# Reading a nanobody interface on an Hpt domain

The target is an Hpt domain-containing protein from an Anaerolineales bacterium.

Target sequence: MTEIMQELTGIGDRTPDEPLDFGRLTQTLGNELVEQLPFLLGSLLDEVPVQMSQIGYAIKADAWPEGVRMAHGLKGTSRWFAADALELAALELEEACRVENLHAAERGLLKVKLEAARLREWLERYTAHS

The binder is a nanobody (VHH) of 124 residues.

Starting sequence: DVQLVESGGGLVHPGGSLRLSCAASGRTSRILITGWFRQAPGKDREFVAAIAIINGATYYADSVQGRFTISRDNDKNSVYLQMNSLKPEDTAVYYCAAKKGFFGYDVAEAYNYWGRGTQVTVSS

The site lies on the target's helices and includes Leu29, Phe39, Leu40, Leu44, Glu47, Thr77, Trp80 and Phe81. All three binding loops of the nanobody, CDR1 to CDR3, reach it. Numbering is sequential along each chain and follows no antibody scheme.

Every structure and outcome here is computed, with no binding measurement behind it. Each round makes one mutation in the binder and compares it with the baseline, the best design so far.

## CDR1 beside target Phe39

Round 1. Plainly put, does Arg30→Lys help or harm binding?

Prediction: Neither, really. Both long, positively charged side chains rest against target Phe39, so arginine's particular head group seems unnecessary. The baseline keeps Arg30.

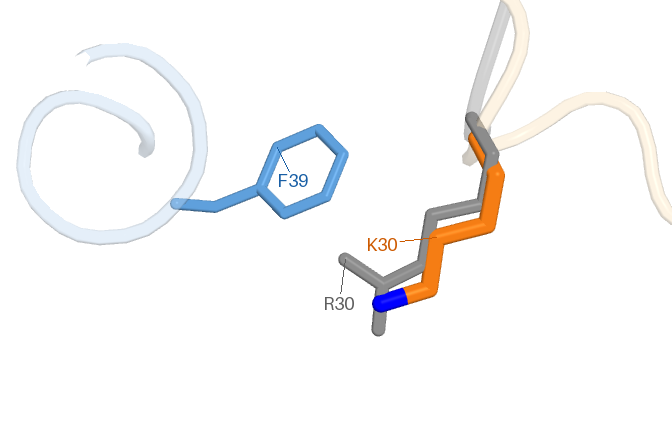
Arg30→Lys beside target Phe39, with the old side chain gray, the new one orange and the target's residues blue. Dashes in these pictures mark polar contacts in a single prediction; the discussion ignores those that don't recur across predictions.

Round 2. Would Arg30→Ser likely compromise the binder's hold?

Prediction: Unlikely; the hold probably stays the same. The short serine only grazes target Phe39, which suggests that arginine's contact contributes little. The baseline is unchanged.

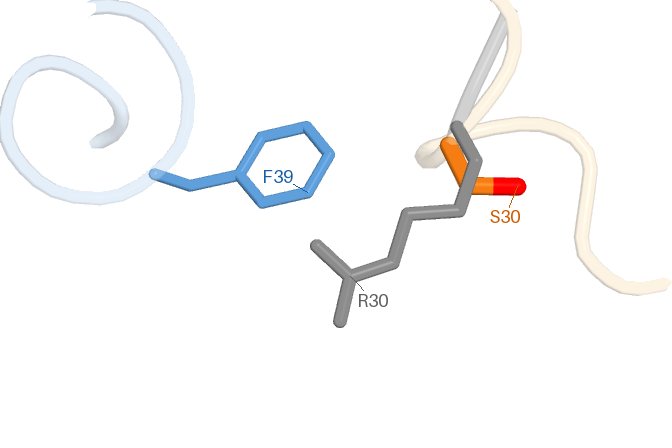
Arg30→Ser beside target Phe39.

## CDR2 and CDR3 along the helices

Round 3. Is the Asn55→Phe variant worse at binding than the baseline?

Prediction: No, it is far better. In CDR2, asparagine meets only target Trp80, while phenylalanine lies against Leu29, Trp80 and Phe81. A nonpolar ring probably suits this oily, aromatic patch better than a polar amide does. Nearby, binder Ile54 gives up its contacts with Trp80 and Phe81, and binder Leu32 gains one with target Phe39. Phe55 joins the baseline.

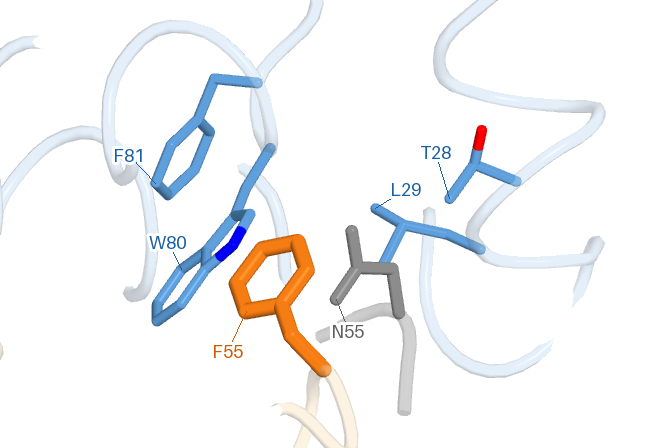
Asn55→Phe among target Thr28, Leu29, Trp80 and Phe81.

Round 4. Is the Phe103→Leu variant expected to bind more strongly?

Prediction: No, it appears comparable. This CDR3 phenylalanine touches target Leu44, Glu47, Gln51, Gly73, Leu74 and Thr77. Leucine loses Gly73 and Thr77 but keeps the rest, along with a backbone hydrogen bond to Glu47. Binder Lys99 also gains a salt bridge to Glu47. A fairly large nonpolar side chain seems sufficient, though the bridge may offset some lost packing. Phe103 stays.

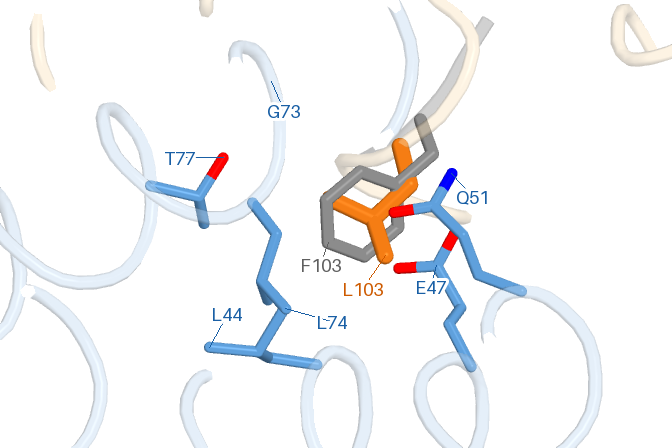
Phe103→Leu with target Leu44, Glu47, Gln51, Gly73, Leu74 and Thr77.

Round 5. Which label fits Ala57→Gly: beneficial, detrimental or neutral?

Prediction: Neutral. Alanine's methyl group in CDR2 sits against target Trp80, whereas glycine hardly reaches it. That small contact appears dispensable. The baseline retains Ala57.

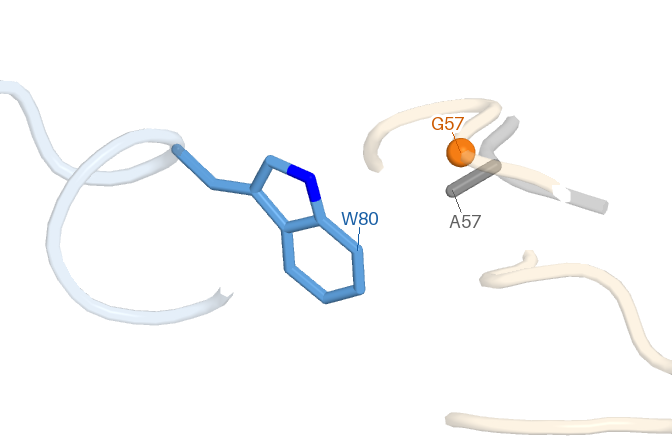
Ala57→Gly next to target Trp80.

Round 6. Does the binder bind better with Ala57→Met?

Prediction: No, far worse. Methionine touches target Trp80 just as alanine does, so the contacts alone do not explain the drop. Since glycine is tolerated, there may be too little room for a long side chain. The mutation is dropped.

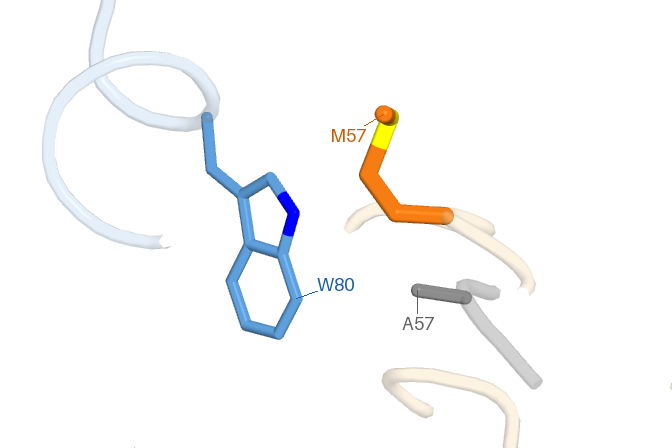
Ala57→Met next to target Trp80.

## Flanking positions in CDR1 and CDR3

Round 7. Does Leu32→Arg help or harm binding?

Prediction: Neither. In CDR1, leucine contacts target Phe39, while arginine leans on target Leu40 instead. Binder Tyr59 also gains a hydrogen bond to target Trp80. Arginine's hydrocarbon stem can plausibly stand in for leucine while its charge stays near water. Leu32 remains.

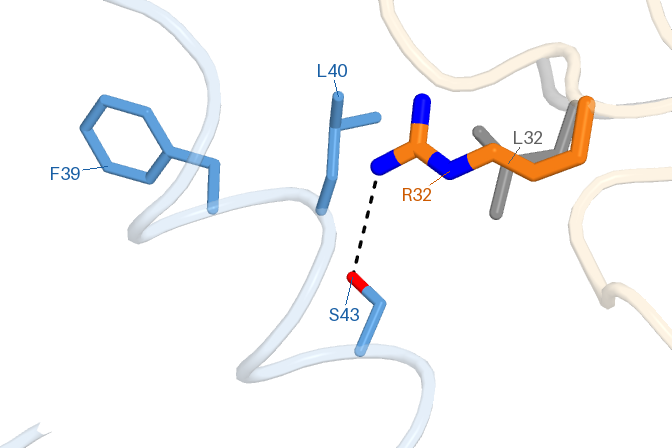
Leu32→Arg near target Phe39, Leu40 and Ser43.

Round 8. Would Gly101→Leu likely compromise the hold on the target?

Prediction: Yes, it likely would. Glycine in CDR3 just brushes target Glu47, while leucine presses against it. Binder Ile33 gains packing with target Trp80, and binder Tyr59 a hydrogen bond to it, yet the design fares worse. A greasy group may be a poor neighbor for the glutamate's charge, or the loop may need glycine's flexibility. Gly101 stays.

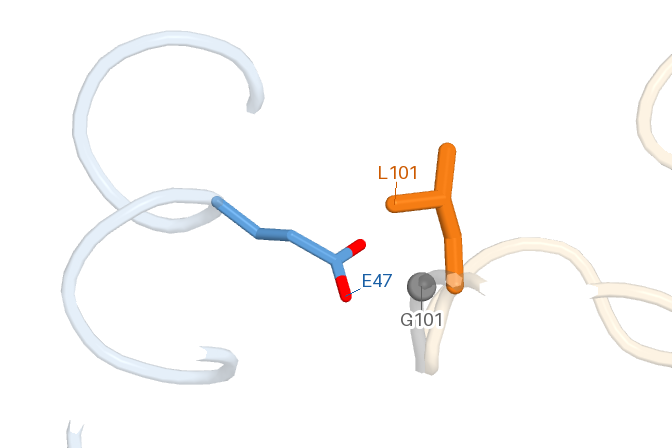
Gly101→Leu beside target Glu47.

## Around target Trp80 and Thr77

Round 9. Is the Phe55→Tyr variant worse at binding than the baseline?

Prediction: Yes, far worse. Tyrosine keeps target Trp80 but loses Leu29 and Phe81. The losses spread: binder Ala52 and Phe102 leave Trp80, and binder Phe103 leaves target Thr77. The added hydroxyl is probably hard to accommodate in this nonpolar patch, shifting the ring and disturbing both loops. The baseline keeps Phe55.

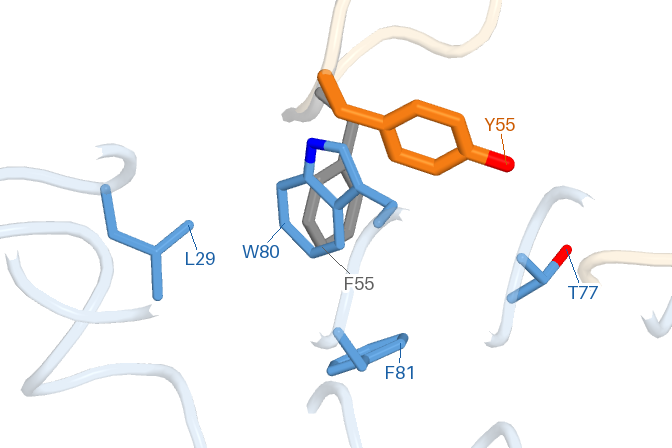
Phe55→Tyr with target Leu29, Thr77, Trp80 and Phe81.

Round 10. Is the Phe103→Thr variant expected to bind more strongly?

Prediction: No, it appears to bind much more weakly. Threonine keeps the backbone hydrogen bond to target Glu47 and adds another bond to it, but all of the ring's packing disappears. Set beside the tolerated leucine, this suggests that the position needs nonpolar bulk, which an extra hydrogen bond cannot replace. Phe103 remains.

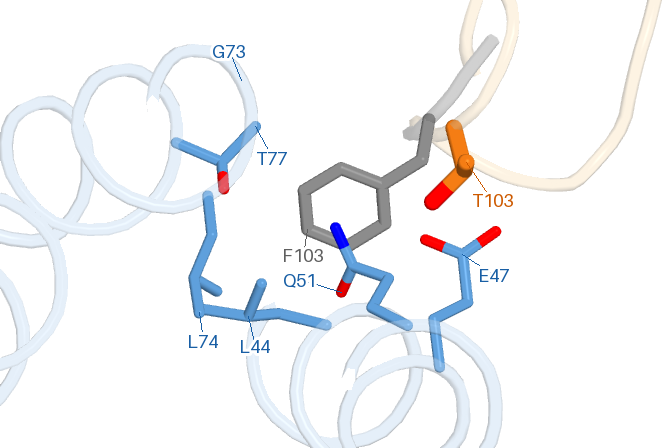
Phe103→Thr with target Leu44, Glu47, Gln51, Gly73, Leu74 and Thr77.

Round 11. Is Ala52→Val beneficial, detrimental or neutral?

Prediction: Neutral. Either side chain at this CDR2 position rests on target Trp80. There seems to be room for valine's extra carbons but no reward for them. The baseline keeps Ala52.

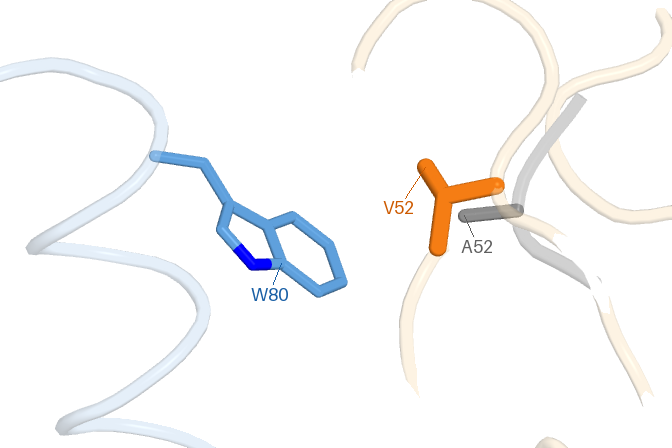
Ala52→Val against target Trp80.

Round 12. Does the binder bind better with Ala52→Ser?

Prediction: No, worse. Serine still touches target Trp80, and binder Asp106 gains a salt bridge to target Arg69, so no lost contact explains the result. Because the larger valine is tolerated, polarity is a likelier cause than size: a hydroxyl beside the ring may lose water without finding a partner. Serine is not adopted.

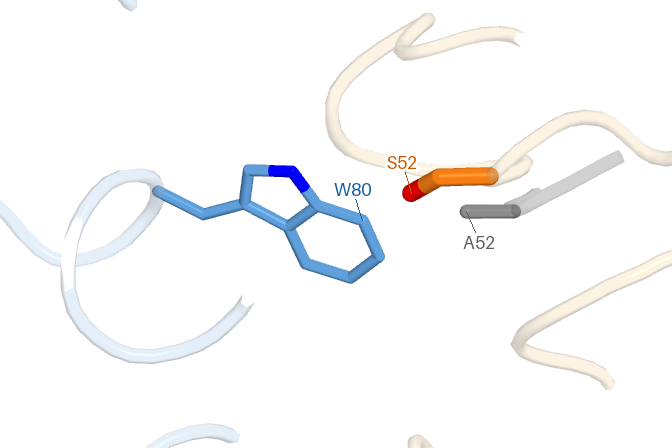
Ala52→Ser against target Trp80.

Round 13. In plain terms, does Phe102→Ile help or harm binding?

Prediction: It harms it greatly. This CDR3 ring spans target Leu40, Ser43, Leu44, Thr77, Trp80 and Phe81. Isoleucine reaches only Leu44, Thr77 and Trp80, though the backbone hydrogen bond to target Glu47 survives and binder Tyr59 gains one to Trp80. Being nonpolar is apparently not enough, and the site probably needs the ring's reach and flat shape. Phe102 stays.

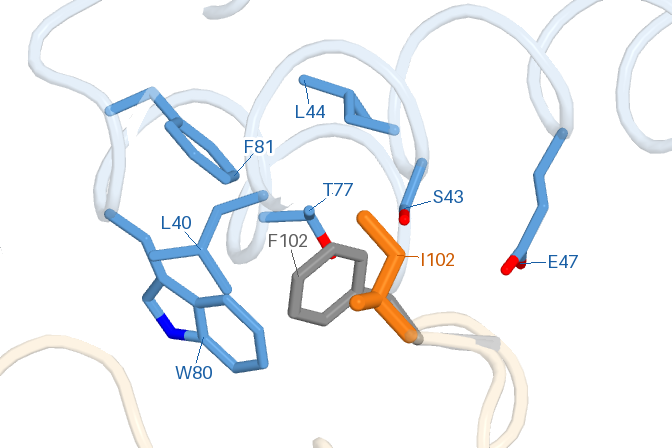
Phe102→Ile among target Leu40, Ser43, Leu44, Glu47, Thr77, Trp80 and Phe81.

## CDR2 and the neighboring CDR3 loop

Round 14. Would Ile54→Val likely compromise the binder's hold?

Prediction: Unlikely; the hold would probably tighten. In the current baseline, this CDR2 isoleucine contacts target Leu40, and valine does the same with one carbon fewer. Binder Asp106 gains a salt bridge to target Arg69. The trimmed side chain may let the binder settle more comfortably, but the cause is uncertain, since the same bridge accompanies a decline in round 12. Val54 joins Phe55 in the baseline.

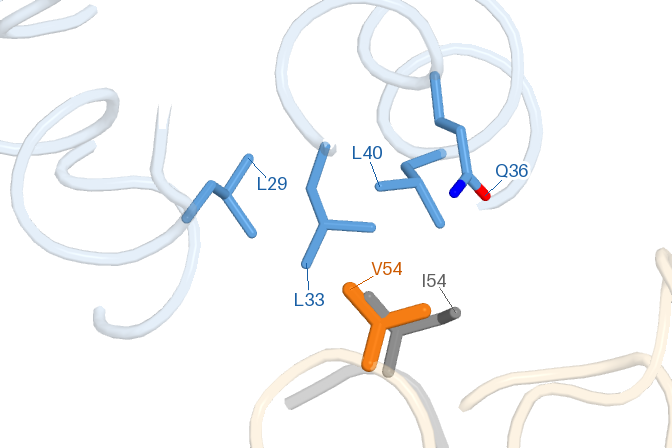
Ile54→Val near target Leu29, Leu33, Gln36 and Leu40.

Round 15. With Val54 in place, is the Ala52→Ser variant worse at binding than the baseline?

Prediction: Yes, it is worse. This time serine makes no lasting contact with the target, whereas alanine sits on Trp80. A decline in both backgrounds supports a preference for a nonpolar side chain here. Ala52 is retained.

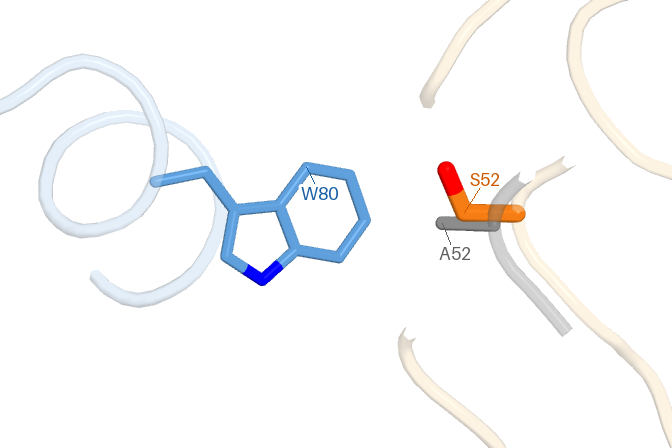
Ala52→Ser near target Trp80.

Round 16. On this same baseline, is the Phe55→Tyr variant expected to bind more strongly?

Prediction: No, it appears to bind far more weakly. Tyrosine again holds only target Trp80, losing Leu29 and Phe81. Binder Ala52 and Phe102 again part from Trp80, and Phe103 from target Thr77. Shortening the neighboring residue does not seem to make a place for the hydroxyl. Phe55 stays.

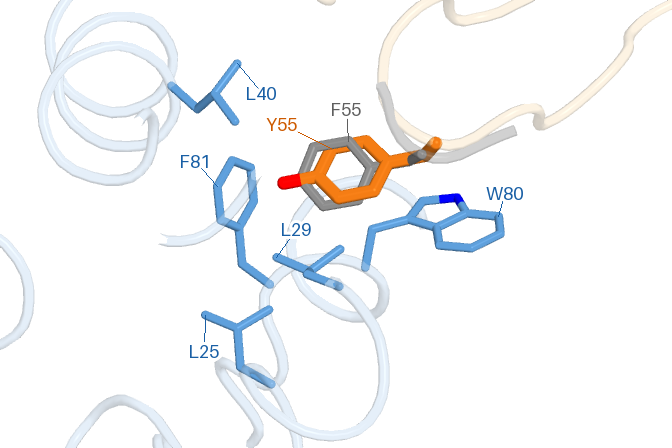
Phe55→Tyr with target Leu25, Leu29, Leu40, Trp80 and Phe81.

Round 17. Which label fits Gly104→Asn: beneficial, detrimental or neutral?

Prediction: Neutral. This CDR3 glycine has no persistent target contact, and asparagine only skims target Gln51. The position probably lies at the rim, where a small polar group can stay in water. The baseline is unchanged.

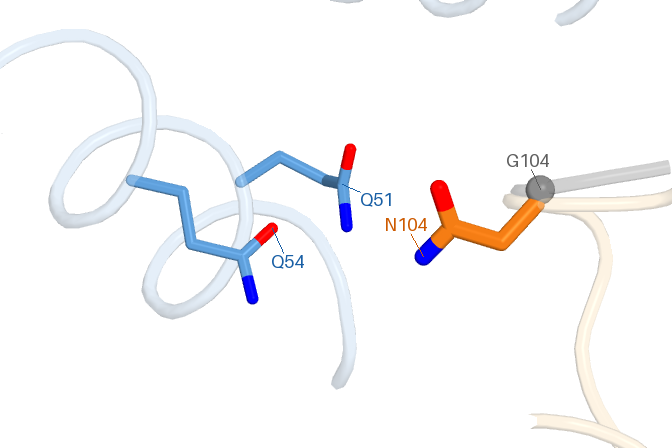
Gly104→Asn near target Gln51 and Gln54.

Round 18. Does the binder bind better with Phe55→Glu?

Prediction: No, far worse. Glutamate loses the ring's contacts with target Leu29, Trp80 and Phe81 and forms no stable ones of its own. Binder Val54 shifts from target Leu40 to Trp80, binder Ile53 picks up target Leu33, and the bridge from binder Asp106 to target Arg69 breaks. Burying a charge in this patch is probably too costly. The mutation is dropped.

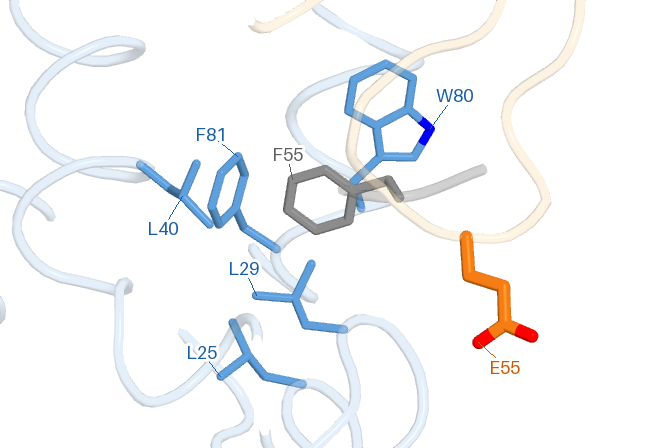
Phe55→Glu with target Leu25, Leu29, Leu40, Trp80 and Phe81.

## What this target wants from a binder

The best design carries Asn55→Phe and Ile54→Val. It is predicted to bind far better than the starting nanobody, and its interface is modelled with confidence.

Final sequence: DVQLVESGGGLVHPGGSLRLSCAASGRTSRILITGWFRQAPGKDREFVAAIAIVFGATYYADSVQGRFTISRDNDKNSVYLQMNSLKPEDTAVYYCAAKKGFFGYDVAEAYNYWGRGTQVTVSS

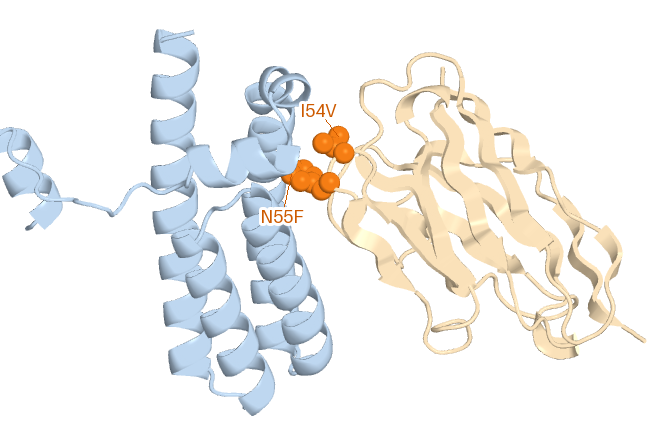
The whole final complex, with the target pale blue, the binder pale orange and the side chains that differ from the start as orange spheres.

The predictions favor an interface carried by three nonpolar binder side chains. Position 55 does best with phenylalanine against target Leu29, Trp80 and Phe81, well ahead of asparagine, tyrosine or glutamate. Position 102 favors phenylalanine over isoleucine for spanning target Leu40 to Phe81. Position 103 accepts phenylalanine or leucine near target Leu44 and Leu74, but not the small, polar threonine.

Around that core, the predictions favor compact binder residues: alanine or valine at 52, valine at 54, alanine or glycine at 57, and glycine at 101. Positions 30, 32 and 104 tolerate the substitutions tried. The changes to avoid are polar groups at 52 or 55, bulky side chains at 57 or 101, and any trade of core packing for an extra hydrogen bond.